Reshaping a minibinder against a bacterial SRPBCC family protein

A tryptophan stands out at this site on the target, a bacterial SRPBCC family protein. It lies in a loop beside a glycine and a proline, and further loops, strands and a helical stretch complete the surface. The binder is a 67-residue helical miniprotein. All structures and outcomes here are computed, not measured, so the predicted effects on binding may be mistaken.

Target sequence: MTTFATSREFPAPVENVFAAFSEPARLARWWGPAGFTNTFKICEFKPGGRWSFAMHGPDGRSYPNESVFAEIAAPHRIVVQHVSEPQFRLTITLAPTAVGTVVNWSQEFASAETARAVEHIVVPANEQNLDRLMAEVLAASPSARRAD

Starting binder: MYEEIKRMAEEAMENNDAKALVKVLLRIIDESEKENLSKKERRQLKELFAEAGYHFLFFLFGGAPNQ

The two are predicted to dock like this:
């Protein structure tokens, strides 16, 4: 097994969910598992664009990240290639539903050995990352209280 | 056994060596499945796995090159 996949339905139009990726200030607010923050150096949100930033941990340590936006097909598809170790390819798709948008999150590692080693670490971290995306999308939406 | 794995984990984390840390995580998984593991050893391995796993999140989301 080399791929960890999950999906989440968002009560927001596709374009609203996509904007949380395409606007660098927003992407910086939600990217990463709980307790992590970012400082962007470069965010070229276009096919082949560079994504370079420092990831800051809750313990005060900081690490650089270098990735590439391998594909962007607005507003439906974003593919990120993590270029350092561990190498993985993250595919995110956004599709409209009757009540909003379904986000599919598919993370493929280059090595089955790596995937086996880190499954119990990575799978919960991806869910935390999606929780933060949900909070970001809802906070930006005029319809955050649409059940009202 | 535990002391050897702990030394390997500490070196991998100090050096920010993602490949070495993956090997440590795998070694912990394999040792934790053995039938004759003591309660103390099982607890020690679980704690080490949690520490190493936390460090790995920096590689996953922050990707520091080996210095």

Each mutant is compared with the parent, the best design so far. Replacements always refer to the binder.

What does F59V do in the binder's third helix? The mutant ranks far worse, and the parent stays. F59 makes a backbone hydrogen bond to target H82, whereas valine only grazes H82, E85 and P86. Valine has the same backbone groups, so the larger side chain presumably helps hold them in place.

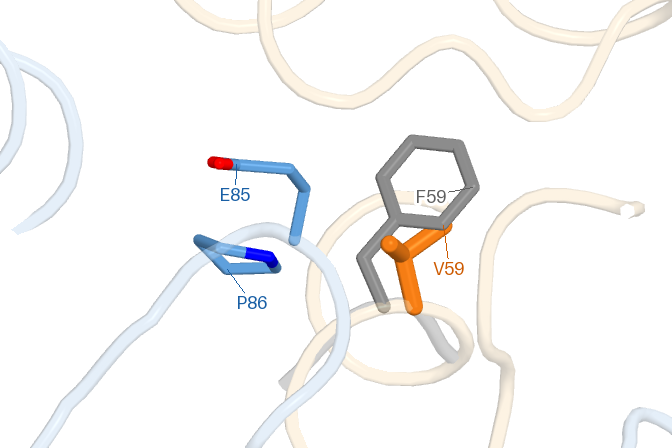
F59V near target E85 and P86, with the old side chain in gray, the new one in orange and target residues in blue. Each close-up shows one of several predicted models, with close polar atoms joined by dashes; some don't hold up in repeat predictions, and the text doesn't count them.

What about F56I+F61Y, in the same helix? This mutant ranks better and becomes the parent. Isoleucine keeps the contact with target P86 and trades V118 for I121. Tyrosine still lies against target W31, G32, P33 and A125, gives up M55 and a backbone bond to N65, and gains a hydrogen bond to N126, plausibly through its hydroxyl. The pose shifts, and binder E33 forms a salt bridge with target R116. Neither replacement can be credited alone.

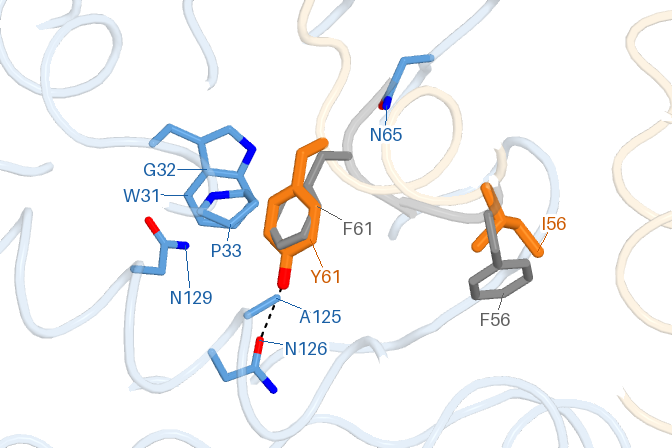
F56I+F61Y, with target W31, G32, P33, A125 and N126.

How does L25F+A64E fare, in the second helix and the tail? Predicted binding is far weaker, so both are dropped. Phenylalanine meets target A117 and I121 just as leucine does. A64 brushes target T37 and M55, while glutamate finds no lasting partner. The ring may be too bulky or the charge unwelcome, but the contacts do not settle it.

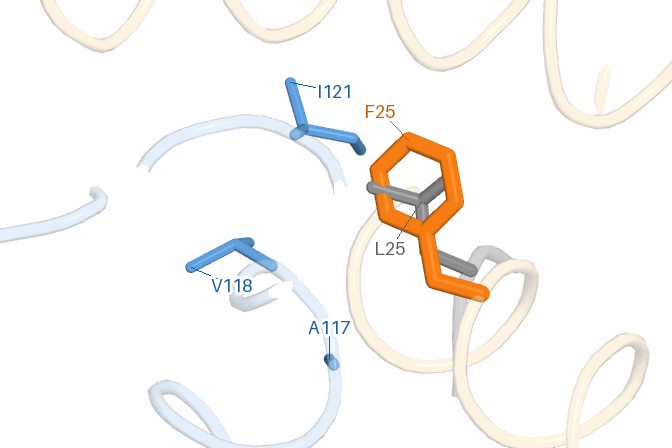
L25F beside target A117, V118 and I121.

What happens with L26M+I29L in the second helix? The pair comes out behind in the prediction and is not kept. Methionine retains target E113 and A117 but loses R116. Where isoleucine rests against R116 and A117, leucine only skims them and H120. All these side chains are hydrophobic, which suggests that shape matters here too.

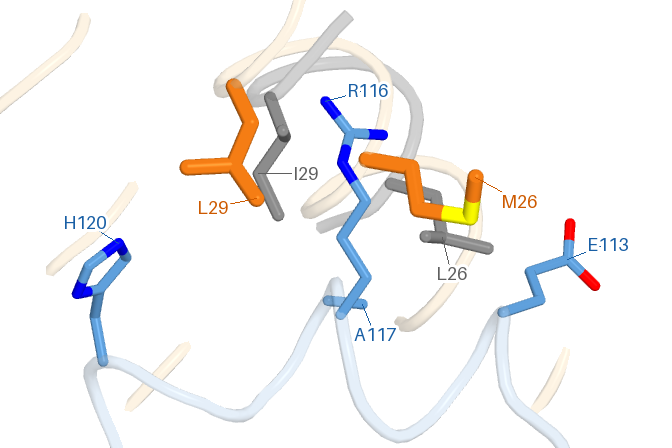
L26M+I29L, with target E113, R116, A117 and H120.

And I29W on its own? It ranks worse, leaving the parent in place. Tryptophan lies against target H120 instead of R116 and A117, the pose moves, and binder E33 loses its salt bridge to R116. The large ring seems unable to sit where the compact isoleucine does.

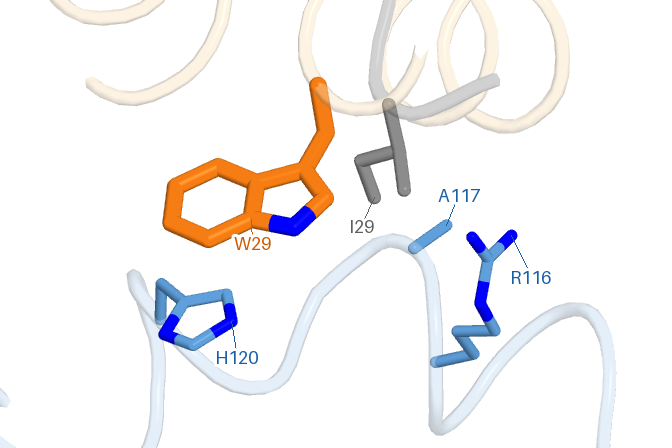
I29W near target R116, A117 and H120.

Where does L26F+I56T, spanning the second and third helices, land? It falls far behind in the prediction and is discarded. Phenylalanine keeps leucine's partners, target E113, R116 and A117. Threonine gives up isoleucine's packing against target P86 and I121, only just reaching V118 and I121, and the pose shifts. A smaller, polar side chain probably suits this hydrophobic patch poorly, though L26F may share the cost.

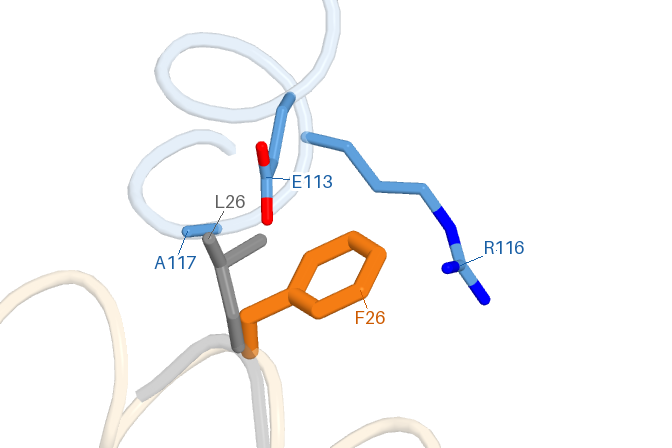
L26F beside target E113, R116 and A117.

What comes of N16Q, in the loop after the first helix? Predicted binding is stronger, and this mutant is the new parent. Asparagine rests against target Y63, whereas glutamine hydrogen bonds to the backbone of target S62. The extra methylene likely lets the amide reach that partner.

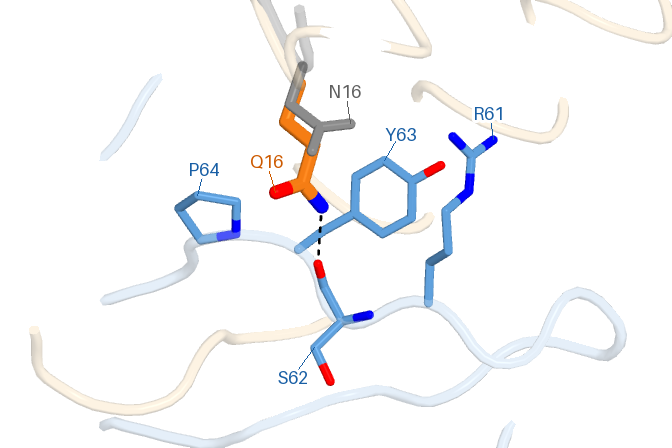
N16Q, with target R61, S62, Y63 and P64.

How does A64G in the tail compare? It ranks about the same and is not adopted. In this parent alanine has no stable contact, and glycine merely brushes target M55 and H56. The methyl group appears to contribute little.

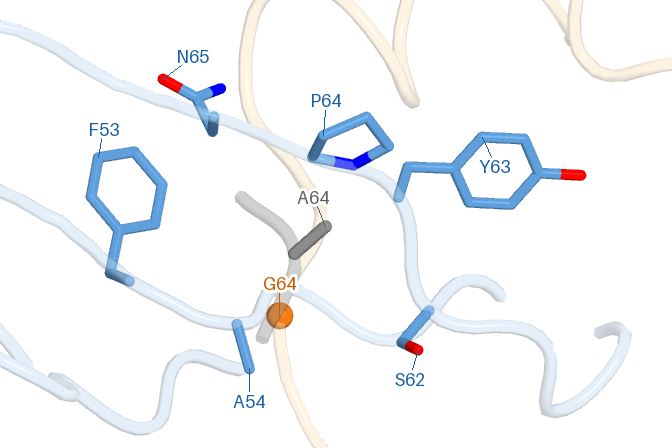
A64G near target F53, A54, S62, Y63, P64 and N65.

What is the effect of K19R+H55F, in the second and third helices? The mutant ranks worse, and the parent stands. Arginine keeps lysine's contact with target E85 and adds a salt bridge. Phenylalanine lies against target R61 and Y63 but cannot make histidine's hydrogen bond to Y63. Binder Q16 also loses its bond to target S62, and binder I56 leaves target P86. These losses may outweigh the salt bridge, though the two replacements are not separated.

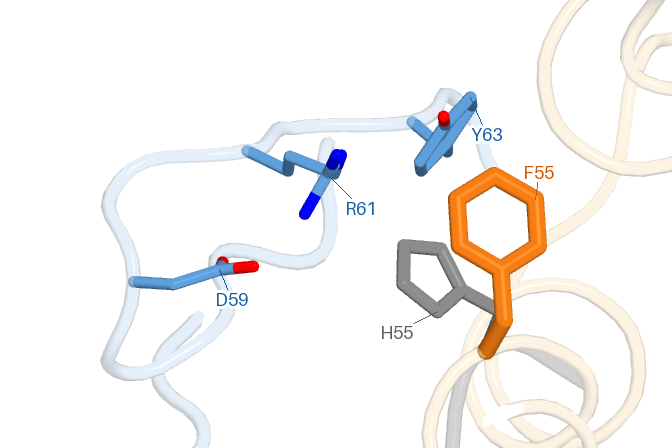
H55F beside target D59, R61 and Y63.

What does N66S do near the end of the tail? Predicted binding is essentially unchanged, so asparagine stays. It has no regular partner, and serine only grazes target G35. The position seems peripheral.

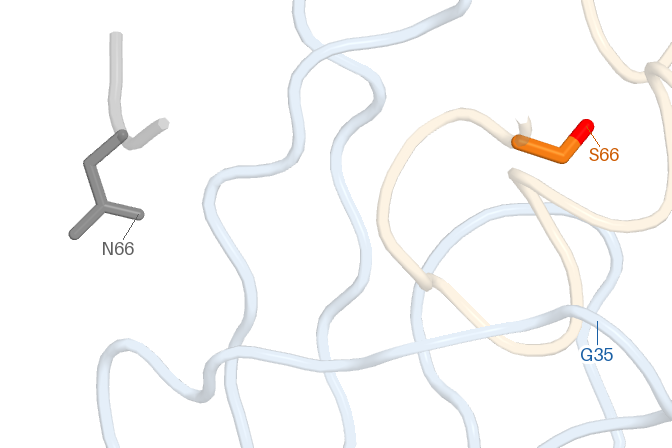
N66S near target G35, with the old binder laid onto the new pose.

How about K19N, early in the second helix? It comes out level in the prediction and is not carried forward. Asparagine sits against target E85 as lysine does, so a positive charge appears unnecessary here despite the acidic neighbor.

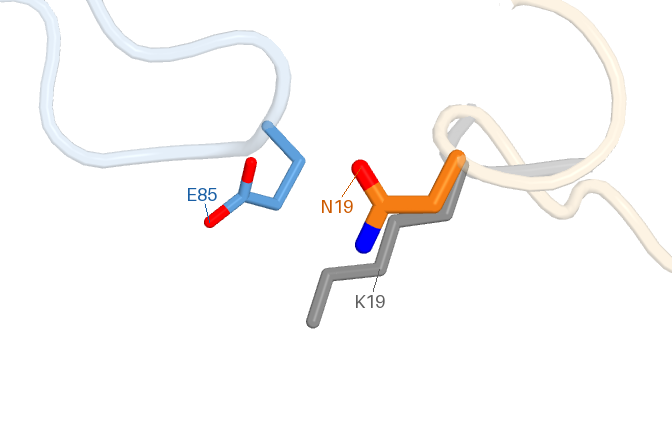
K19N beside target E85.

What follows from L26H, further along that helix? Predicted binding is weaker, and leucine remains. Histidine keeps target E113, R116 and A117 and even adds a hydrogen bond to R116. A flat, polar ring may fit this surface less well than leucine, but the contacts alone do not explain the drop.

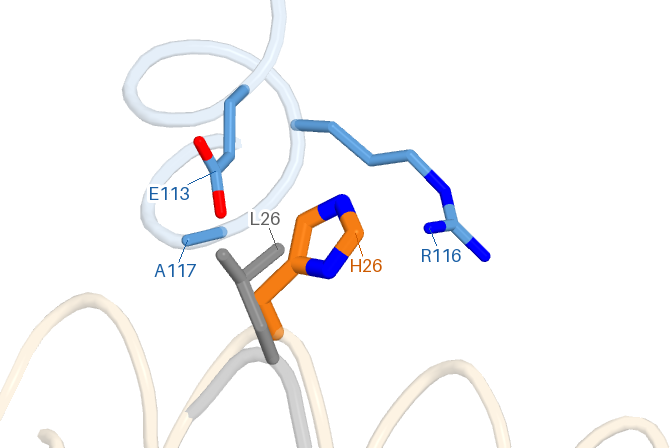
L26H, with target E113, R116 and A117.

Where does A18S, at the start of the second helix, rank? It ranks about even with the parent, which is retained. Alanine nestles against target E85, and serine hydrogen bonds to that residue's backbone. The new bond may only repay the cost of taking a hydroxyl away from water.

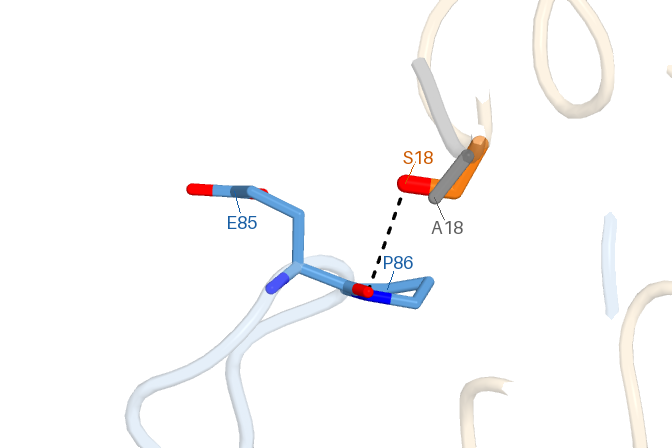
A18S near target E85 and P86.

What happens with Y61S at the end of the third helix? It ranks far worse and is set aside. Tyrosine covers target W31, G32, P33 and A125, with a backbone bond to W31 and a hydrogen bond to N126. Serine exchanges all this for contact with target M55, and the pose shifts. A hydroxyl apparently cannot serve here without the ring that fills the space and gives it reach.

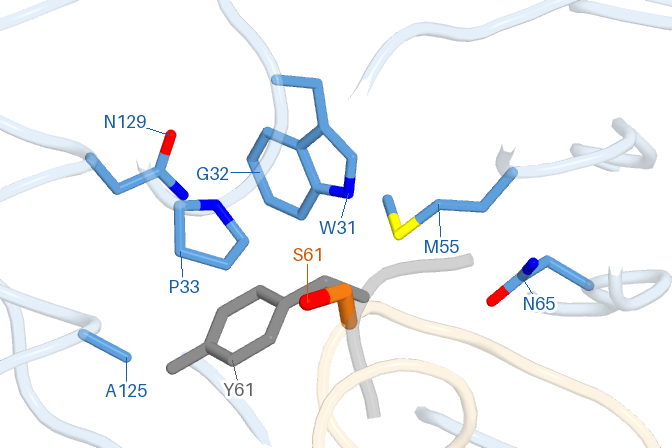
Y61S, with target W31, G32, P33, M55 and A125.

What about E35D+E47D, in the loop after the second helix and within the third? The prediction hardly moves, and neither is taken up. These positions have no lasting target contact before or after, and both stay acidic, so the interface probably sees little difference.

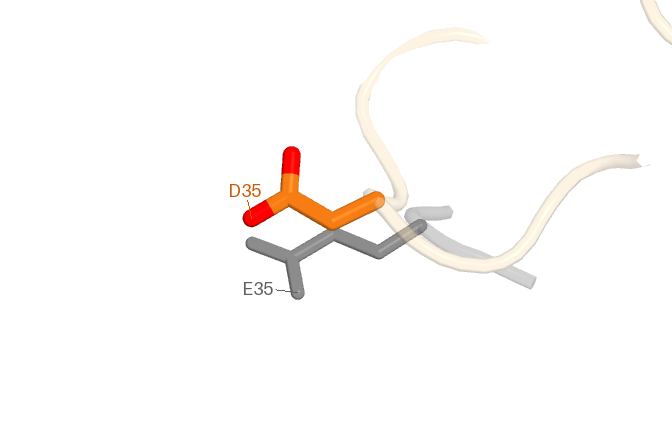
E35D, with no target residue close enough to be drawn.

How does Q16V+L57I, in the first loop and third helix, turn out? It comes out behind in the prediction, so the parent is unchanged. Valine rests against target Y63 and has no amide to make glutamine's bond to S62. Isoleucine keeps leucine's partners, target P33, F36 and I121, but the pose shifts and binder I56 leaves target P86. The missing bond is a plausible cause, although the altered branching at position 57 may also count.

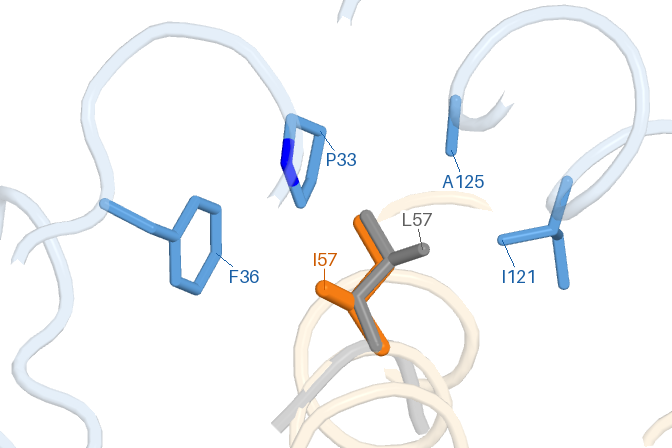
L57I among target P33, F36, I121 and A125.

What does Y61I+G63H do where the third helix meets the tail? Predicted binding is much weaker, and both are rejected. Isoleucine keeps target P33 and gains M55 and a backbone bond to N65, but loses W31, G32, A125 and N126. Glycine scarcely touches the target, while histidine lies against target P64 and makes backbone bonds with P64 and S84. The pose moves as well. Given Y61S, losing the aromatic ring is a likely cause, though the histidine's part is unknown.

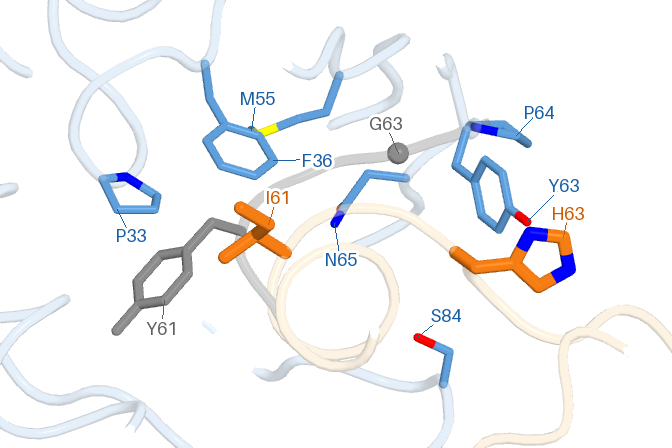
Y61I+G63H, with target P33, M55, P64, N65 and S84.

And F59L in the third helix? This mutant ranks worse, so phenylalanine stays. In this parent F59 lies against target Y63 and P64 and makes backbone bonds to N65 and H82. Leucine preserves only the H82 bond. Together with F59V, this suggests that the ring both supplies packing and steadies the backbone.

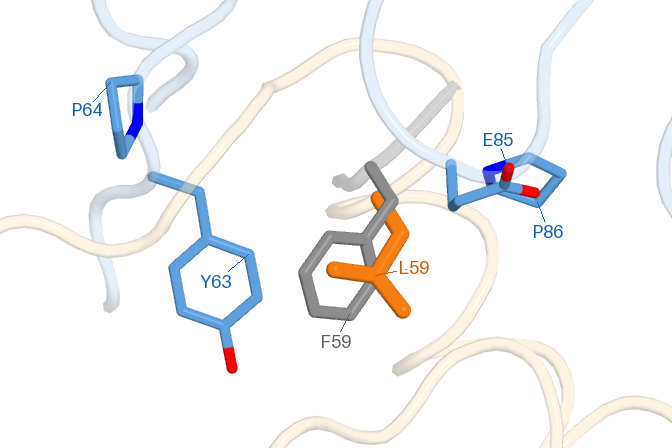
F59L near target Y63, P64, E85 and P86.

Which design is best overall? It is the one carrying N16Q+F56I+F61Y, which ranks far better than the start and has a confidently predicted interface.

Final binder: MYEEIKRMAEEAMENQDAKALVKVLLRIIDESEKENLSKKERRQLKELFAEAGYHILFFLYGGAPNQ

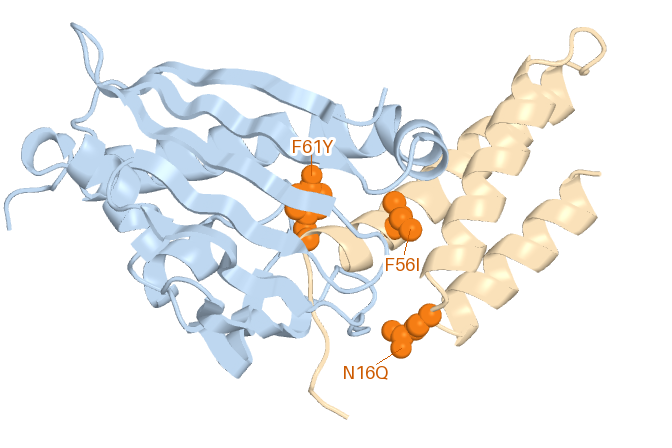
The whole final complex, with the target in pale blue, the binder in pale orange and the side chains that differ from the start as orange spheres.

What does this target want from a binder? The predictions favor an aromatic and hydrophobic end to the third helix. Binder position 61 does best with tyrosine, covering the target's W31 loop and bonding to N126, and position 59 with phenylalanine against target Y63 and P64. The best design has isoleucine at 56, between target P86 and I121, and histidine at 55, bonded to target Y63. Binder Y54, L57 and F58 gather around target F36, and L60 meets F88 and F109, though none of these four is tested alone.

Along the second helix, the predictions favor keeping the branched aliphatic L25, L26 and I29 around target A117, while binder D30 and E33, both untested, pair with target R116. At position 16 they favor glutamine, which reaches the backbone of target S62. Binder positions 18, 19, 35, 47, 64 and 66 tolerate modest changes without gain. The predictions argue against non-aromatic residues at 59 or 61, rings at 26 or 29 and, less certainly, a ring at 25 or a small polar residue at 56. An added hydrogen bond or salt bridge does not by itself make a design rank better.